# Reshaping a nanobody against a response regulator

A methionine projects from a helix of the target, a Cyclobacteriaceae response regulator, offering a flexible, greasy side chain amid charged neighbours.

Target sequence: MKPDIIIIDDEEIVLMLIKRLVVKAGLHNSPQLFSNGMDGLNYLQSQNGRKSPILIFLDINMPGFDGWEFLELLQTFSLDFPTKVVIITSSVNQSDKVKSKTYESVIGYIEKPVTEDMMKGVAQLDGLSKYFE

Starting nanobody: QVQLQESGGGLVQPGGSLTLSCAASGYISDKSIMGWFRQAPGKENEGVAAINIETGSTTYADSVKGRFTISRDNAKDTVYLRMNSLKPEDTAIYYCASVQFPDDSGDTEDYWGQGTQVTVSS

This is the structural model for those sequences.
Amino acid sequence: MKPDIIIIDDEEIVLMLIKRLVVKAGLHNSPQLFSNGMDGLNYLQSQNGRKSPILIFLDINMPGFDGWEFLELLQTFSLDFPTKVVIITSSVNQSDKVKSKTYESVIGYIEKPVTEDMMKGVAQLDGLSKYFE
Amino acid sequence: QVQLQESGGGLVQPGGSLTLSCAASGYISDKSIMGWFRQAPGKENEGVAAINIETGSTTYADSVKGRFTISRDNAKDTVYLRMNSLKPEDTAIYYCASVQFPDDSGDTEDYWGQGTQVTVSS
């Protein structure tokens, strides 16, 4: 069962670009967009009872409520469906990449700018490939 | 249903200026993002600039910061891209796009224009 996709980034140009790349890569026809992490979390909490997983493209460097805080709260949720996170960020900080691996929901880390080839590669990530056969 | 039409493209010398317009027919909700994308021959589609209609917030690609300005005419459903200090690397087809949010679910409705050619050549 293919995952539904949400995209969370405070930069609207990135939201529009990533959505277009997701559609062009064939991952989803209509990913949902959130310009802040709290709206994304509220959406996830409303989704219990679904059977499909949710793949989350998450920016870390958001003002106020950042991507690390998002990941911390996500871990506390009792969701009855799988969630998988691919971080998409402009950070070149190696410590951020290492920190991302401490979250079990995080399955990928992509530095901006994102290309169509990078997005096609998402379907091949460990933990996702079985959903995109 | 929204239809988008770009205009204002053309041929300009390096260092010159152009202003692109994107006219929307139909309702543009306060909960929308409008923006400009471009595609040069042999290159990937690239985000250029976007404006959040609800908040007025703008974002720009690093390659155009300080040279390009996105704006909206609040009395008209029109978005502008003022492009200054144009370089040959800015040569591309420029597309207007709108991402509309019909409710708070994060669902979107997307609309794209046909594109307008900008050519920067000496």
């Amino acid at each position: 069962m293919k995952p539904d996709i949400i995209i969370i980034d405070d930069e609207e140009i990135v939201l529009m670009l990533i959505k277009r790349l997701v559609v062009k890569a064939g991952l989803h026809n209509s990913p949902q967009l959130f310009s802040n992490g709290m709206d994304g979390l509220n959406y996830l909490q409303s989704q219990n009872g679904r059977k499909s997983p949710i793949l989350i493209f998450l920016d870390i460097n958001m003002p106020g409520f950042d991507g690390w805080e998002f990941l911390e709260l996500l871990q506390t949720f009792s969701l009855d469906f799988p969630t998988k996170v691919v971080i998409i960020t402009s950070s070149v900080n190696q410590s951020d990449k290492v920190k991302s691996k401490t979250y079990e929901s995080v399955i990928g880390y992509i530095e901006k700018p994102v290309t169509e080839d990078m997005m096609k590669g998402v379907a091949q990530l460990d933990g996702l490939s079985k959903y995109f056969e | 249903q929204v239809q988008l039409q770009e205009s204002g493209g053309g041929l300009v010398q390096p260092g010159g200026s152009l202003t692109l317009s994107c006219a929307a027919s139909g309702y543009i909700s306060d909960k929308s993002i409008m923006g400009w994308f471009r595609q040069a021959p042999g290159k990937e589609n690239e985000g250029v600039a976007a404006i959040n209609i609800e908040t007025g917030s703008t974002t720009y690609a690093d390659s155009v910061k300080g040279r390009f300005t996105i704006s909206r005419d609040n009395a008209k459903d029109t978005v502008y891209l003022r492009m200054n200090s144009l370089k040959p690397e800015d040569t591309a087809i420029y597309y207007c796009a709108s991402v509309q949010f019909p409710d708070d679910s994060g669902d979107t409705e997307d609309y794209w224009g046909q594109g307008t050619q900008v050519t920067v050549s000496s």

All structures and binding outcomes here are computed, not measured. Numbering is sequential, without an antibody scheme.

Initially, binder Ile33 (CDR1), Phe37 (framework) and Val99 (CDR3) surround that methionine, Met16. CDR2 meets target Glu11 through Ile13, while CDR3 reaches target Lys19 and the strand carrying Gln32 and Leu33. Every mutation is in the binder, and the starting design is the current lead.

## Serine 105 to phenylalanine, threonine 108 to tryptophan

What do two aromatics do in CDR3? They are predicted to weaken binding greatly. Binder Ser105 and Thr108 hydrogen-bond to target Gln32 and Lys19, respectively. Large rings may not fit there, but the variant cannot be placed reliably.

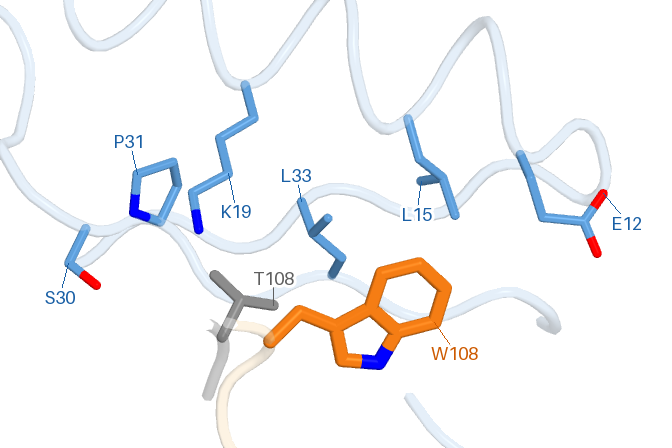
Threonine 108 (gray, old) to tryptophan (orange, new), with target Lys19 and Leu33 (blue). Throughout, dashed lines are the polar contacts of just the one model drawn; the text goes by what most predictions agree on, which may be fewer bonds.

## Glycine 35 to isoleucine, serine 105 to methionine

And hydrophobic additions in CDR1 and CDR3? Predicted affinity is lower, and the pose is uncertain. Binder Gly35 grazes target Met16, so isoleucine could crowd it, though either mutation may be responsible.

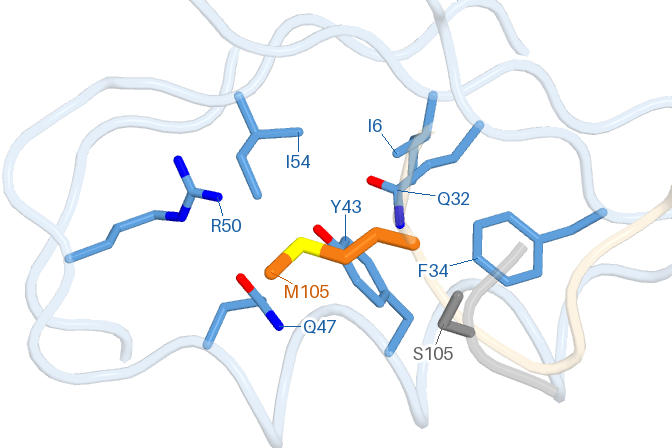
Serine 105 to methionine, overlaid on the earlier pose near target Gln32 and Tyr43.

## Isoleucine 33 to phenylalanine, threonine 59 to serine

What if CDR1 gains a ring and CDR2 loses a methyl? The design ranks higher and becomes the current lead. Binder Phe33 keeps target Glu12 and Met16 and adds Leu15 and Leu33, plausibly covering more hydrophobic surface. Binder Ser59 loses threonine's hydrogen bond to the target Ile13 backbone, and CDR3 loses its hydrogen bonds to the strand. Neither mutation can take sole credit.

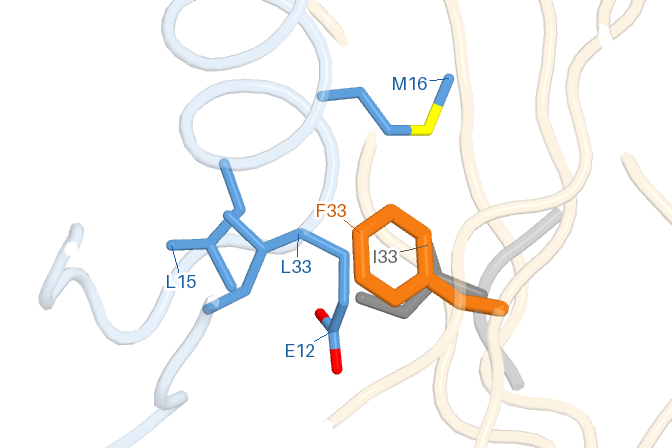
Isoleucine 33 to phenylalanine, with target Leu15, Met16 and Leu33.

## Asparagine 52 to tyrosine, valine 99 to glutamate

How do a CDR2 ring and a CDR3 acid fare? They are predicted to diminish binding. Binder Glu99 trades packing on target Leu33 for a salt bridge to Lys19, while binder Tyr52 loses the hydrogen bond to target Glu12. The new bridge apparently cannot offset the losses.

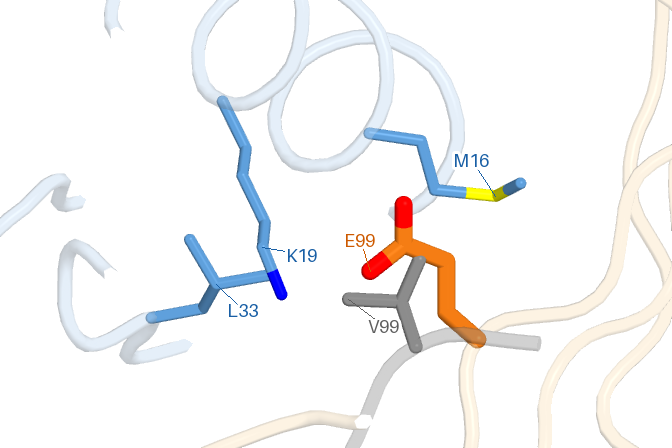
Valine 99 to glutamate, with target Met16, Lys19 and Leu33.

## Phenylalanine 33 to arginine, serine 59 to tryptophan

What about charge in CDR1 and bulk in CDR2? This trial ranks far lower and yields no dependable pose. Arginine probably suits the hydrophobic patch under binder Phe33 poorly, and tryptophan may overfill serine's place.

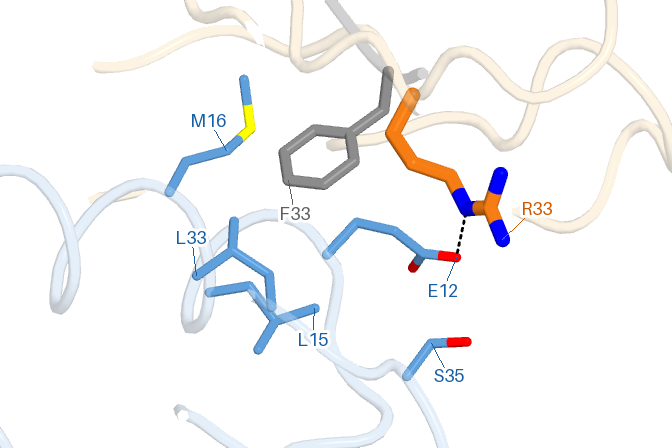
Phenylalanine 33 to arginine, with target Glu12 and Met16.

## Phenylalanine 33 to histidine, valine 99 to lysine

Can polar side chains take these positions? Predicted affinity is much lower. Both original residues rest on target Met16 and Leu33, where burying polar groups is likely costly. The new contacts are uncertain.

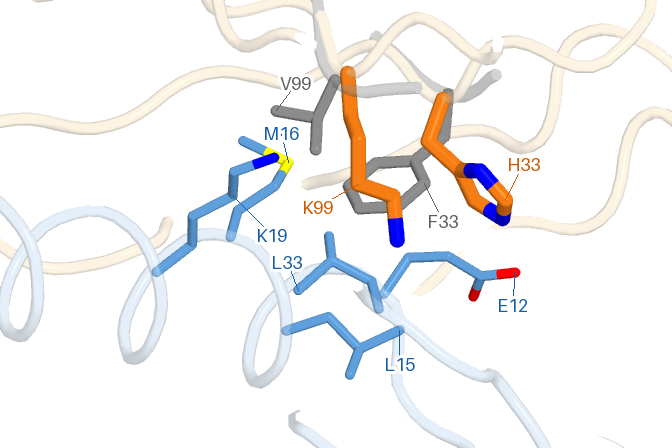
Phenylalanine 33 to histidine and valine 99 to lysine, overlaid on the earlier pose near target Met16.

## Phenylalanine 33 to arginine, glycine 35 to aspartate

How do opposite charges in CDR1 behave? The variant is expected to be a far weaker binder. No trustworthy pose emerges, but both charges would plausibly sit against nonpolar target Met16.

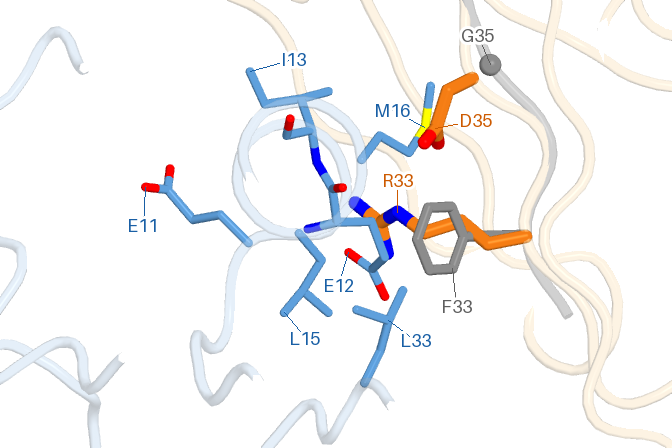
Phenylalanine 33 to arginine and glycine 35 to aspartate, overlaid on the earlier pose near target Met16.

## Asparagine 52 to leucine, aspartate 110 to tyrosine

What if CDR2 and CDR3 become less polar? Predicted binding weakens sharply, leaving the pose unresolved. Leucine cannot reproduce asparagine's hydrogen bond to target Glu12, nor tyrosine aspartate's salt bridge to target Lys19, which may explain the drop.

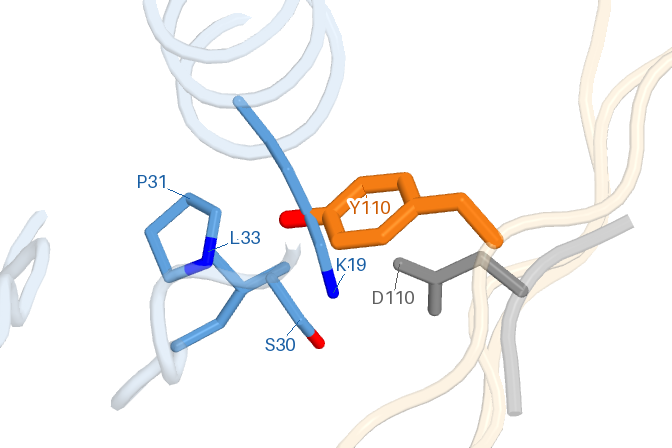
Aspartate 110 to tyrosine, overlaid on the earlier pose near target Lys19.

## Asparagine 52 to lysine, serine 59 to arginine

Does positive charge suit CDR2? The design ranks lower. Binder Lys52 forms a salt bridge to target Glu12, and binder Arg59 to target Asp10 and Glu11. However, the pose shifts and binder Phe33 leaves target Leu15 and Leu33, suggesting that charge pairing costs hydrophobic packing.

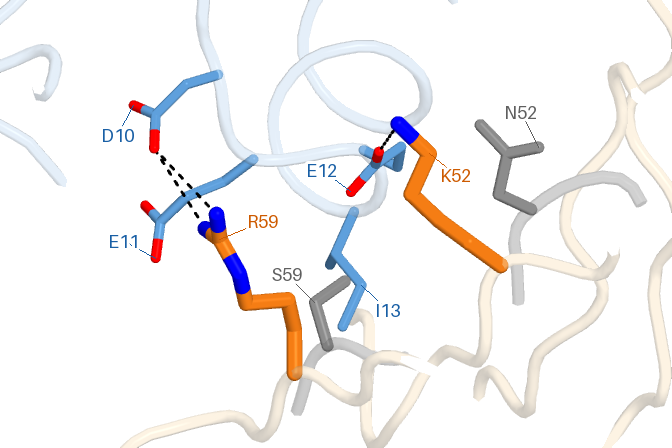
Asparagine 52 to lysine and serine 59 to arginine, with target Asp10 through Ile13.

## Phenylalanine 33 to methionine, valine 99 to alanine

What comes of slimmer nonpolar residues? Predicted affinity is about the same, so the current lead stays. Both positions release target Leu33 but keep Met16, while binder Ser59 gains hydrogen bonds to the target backbone, perhaps compensating.

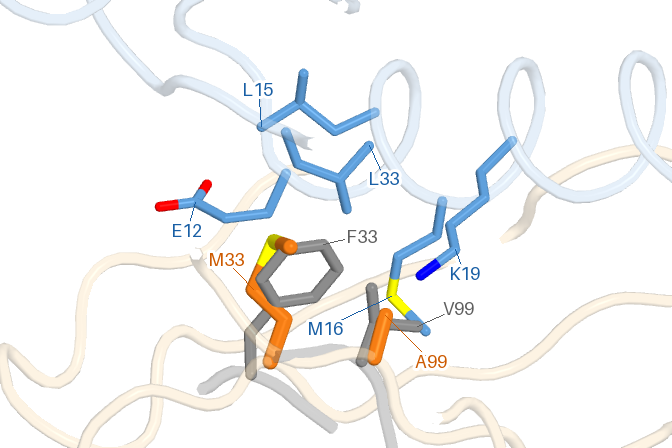
Phenylalanine 33 to methionine and valine 99 to alanine, with target Met16 and Leu33.

## Phenylalanine 33 to tryptophan, threonine 108 to leucine

And larger hydrophobic ones? They are predicted to diminish binding greatly, with no convincing placement. Tryptophan may be too large for the patch, and leucine cannot make the hydrogen bond that binder Thr108 now offers target Ser30.

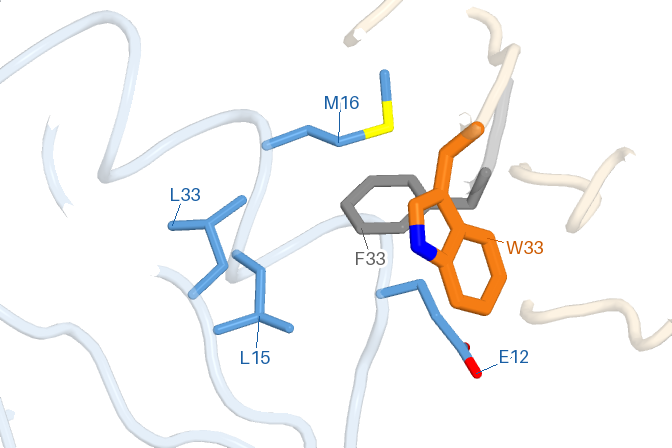
Phenylalanine 33 to tryptophan, with target Leu15 and Met16.

## Alanine 50 to valine, asparagine 52 to valine

How does CDR2 take two valines? It ranks far lower, without a reliable pose. Binder Ala50 lies against target Glu12 and Ile13, where branching could clash, and the second valine removes a hydrogen-bond donor.

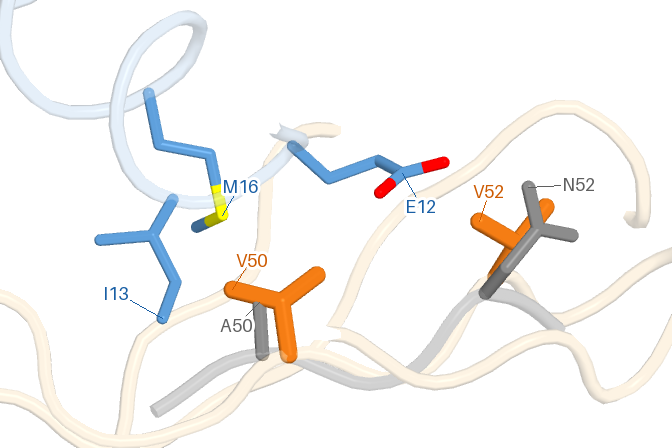
Alanine 50 and asparagine 52 to valine, with target Glu12 and Ile13.

## Phenylalanine 33 to isoleucine, serine 105 to asparagine

What happens when isoleucine returns alongside a CDR3 amide? The pair is predicted to boost binding and joins the current lead. Binder Ile33 touches only target Glu12 and Leu15, and position 105 still lacks a lasting contact, so direct contacts do not explain the gain. Elsewhere, binder Ser57 replaces Asn52 in bonding to target Glu12, and binder Ser59 bonds to the target Ile13 backbone.

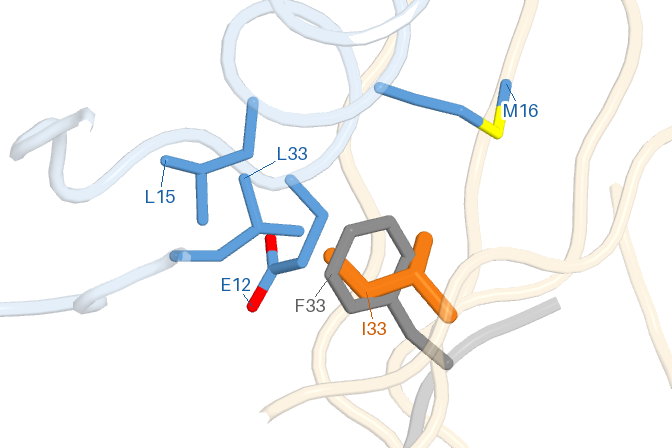
Phenylalanine 33 to isoleucine, with target Glu12 and Leu15.

## Isoleucine 33 to arginine, glycine 35 to tryptophan

What do two large CDR1 residues bring? Predicted affinity is far lower, and the placement is doubtful. Arginine puts charge beside target Leu15, while tryptophan probably lacks room beside target Met16.

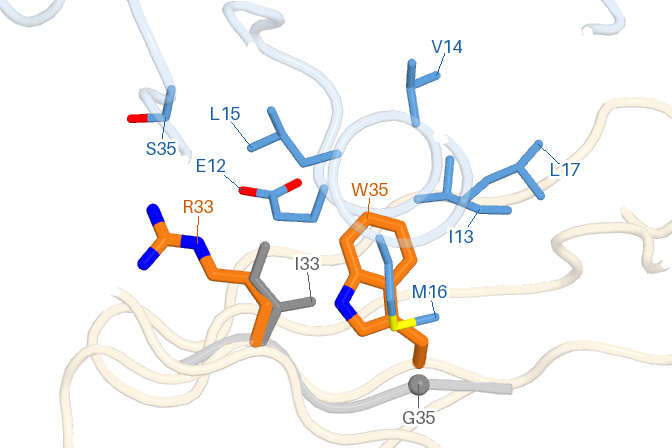
Isoleucine 33 to arginine and glycine 35 to tryptophan, overlaid on the earlier pose near target Leu15 and Met16.

## Serine 59 to threonine, aspartate 103 to asparagine

Do two conservative mutations matter? The result is expected to be a much weaker binder. Binder Thr59 still touches target Ile13 but loses serine's hydrogen bonds to the Glu12 and Ile13 backbone. That loss may outweigh the gains in CDR3, where binder Asn103 newly contacts target Pro31, Gln32 and Leu33.

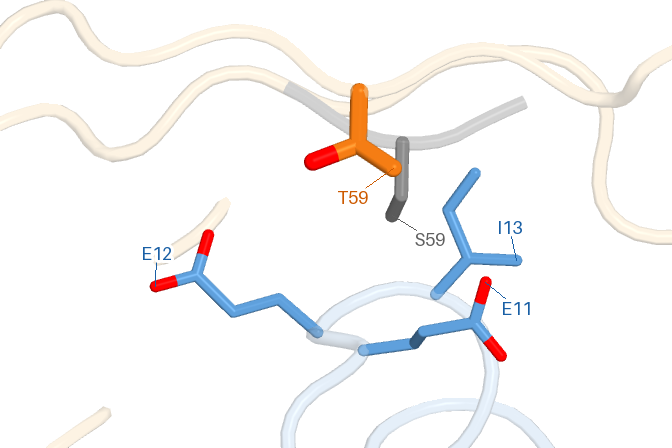
Serine 59 to threonine, with target Glu11 through Ile13.

## Proline 102 to lysine, aspartate 107 to asparagine

What if CDR3 becomes less acidic? This is predicted to strengthen binding, and both mutations are kept. Binder Lys102 gives up proline's contact with target Gln32, while binder Asn107 gains one that aspartate lacks. Framework Phe37 and Asn45 also reach target Ile13 and Arg20, respectively. Altered loop flexibility or charge may let the nanobody settle differently.

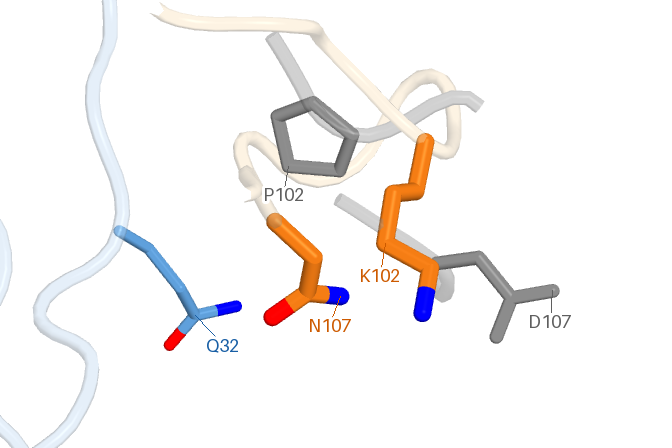
Proline 102 to lysine and aspartate 107 to asparagine near target Gln32, with the old binder overlaid on the new pose.

## Which design ranks highest overall?

Final nanobody: QVQLQESGGGLVQPGGSLTLSCAASGYISDKSIMGWFRQAPGKENEGVAAINIETGSTSYADSVKGRFTISRDNAKDTVYLRMNSLKPEDTAIYYCASVQFKDDNGNTEDYWGQGTQVTVSS

It carries threonine 59 to serine, proline 102 to lysine, serine 105 to asparagine and aspartate 107 to asparagine. It ranks far above the start, with a confidently predicted interface.

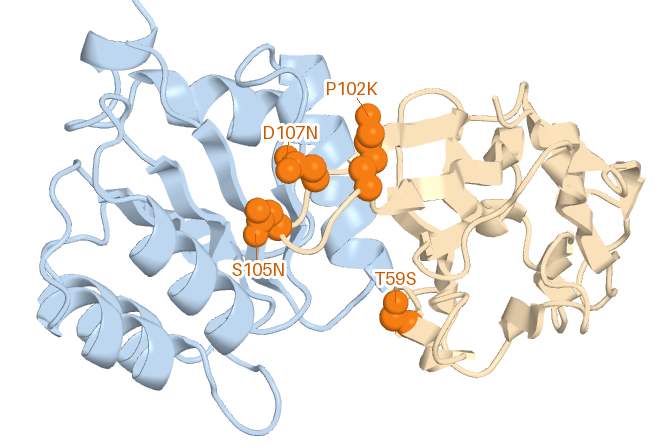
The final complex, with the target pale blue, the binder pale orange and mutated side chains as orange spheres.

## What does this target want from a binder?

The predictions favor nonpolar cover around target Met16, supplied by binder Phe37, valine or alanine at 99, and isoleucine, phenylalanine or methionine at 33. Near target Glu12 and Ile13, they favor compact binder residues: Ala50 and Asn52 for packing, Ser57 and Ser59 for hydrogen bonds.

In the final model, binder Thr108 and Asp110 give target Lys19 a hydroxyl and an opposite charge. The backbone of binder Asn105 and Gly106 bonds to the target strand, and framework Asn45 and Trp112 meet target Arg20.

The predictions disfavor charge at binder positions 33 and 99, bulk at 35, 50, 59 and 108, and replacing Asn52 or Asp110. New salt bridges appear not to repay lost packing. Because every trial pairs two mutations, these preferences for single positions remain inferences.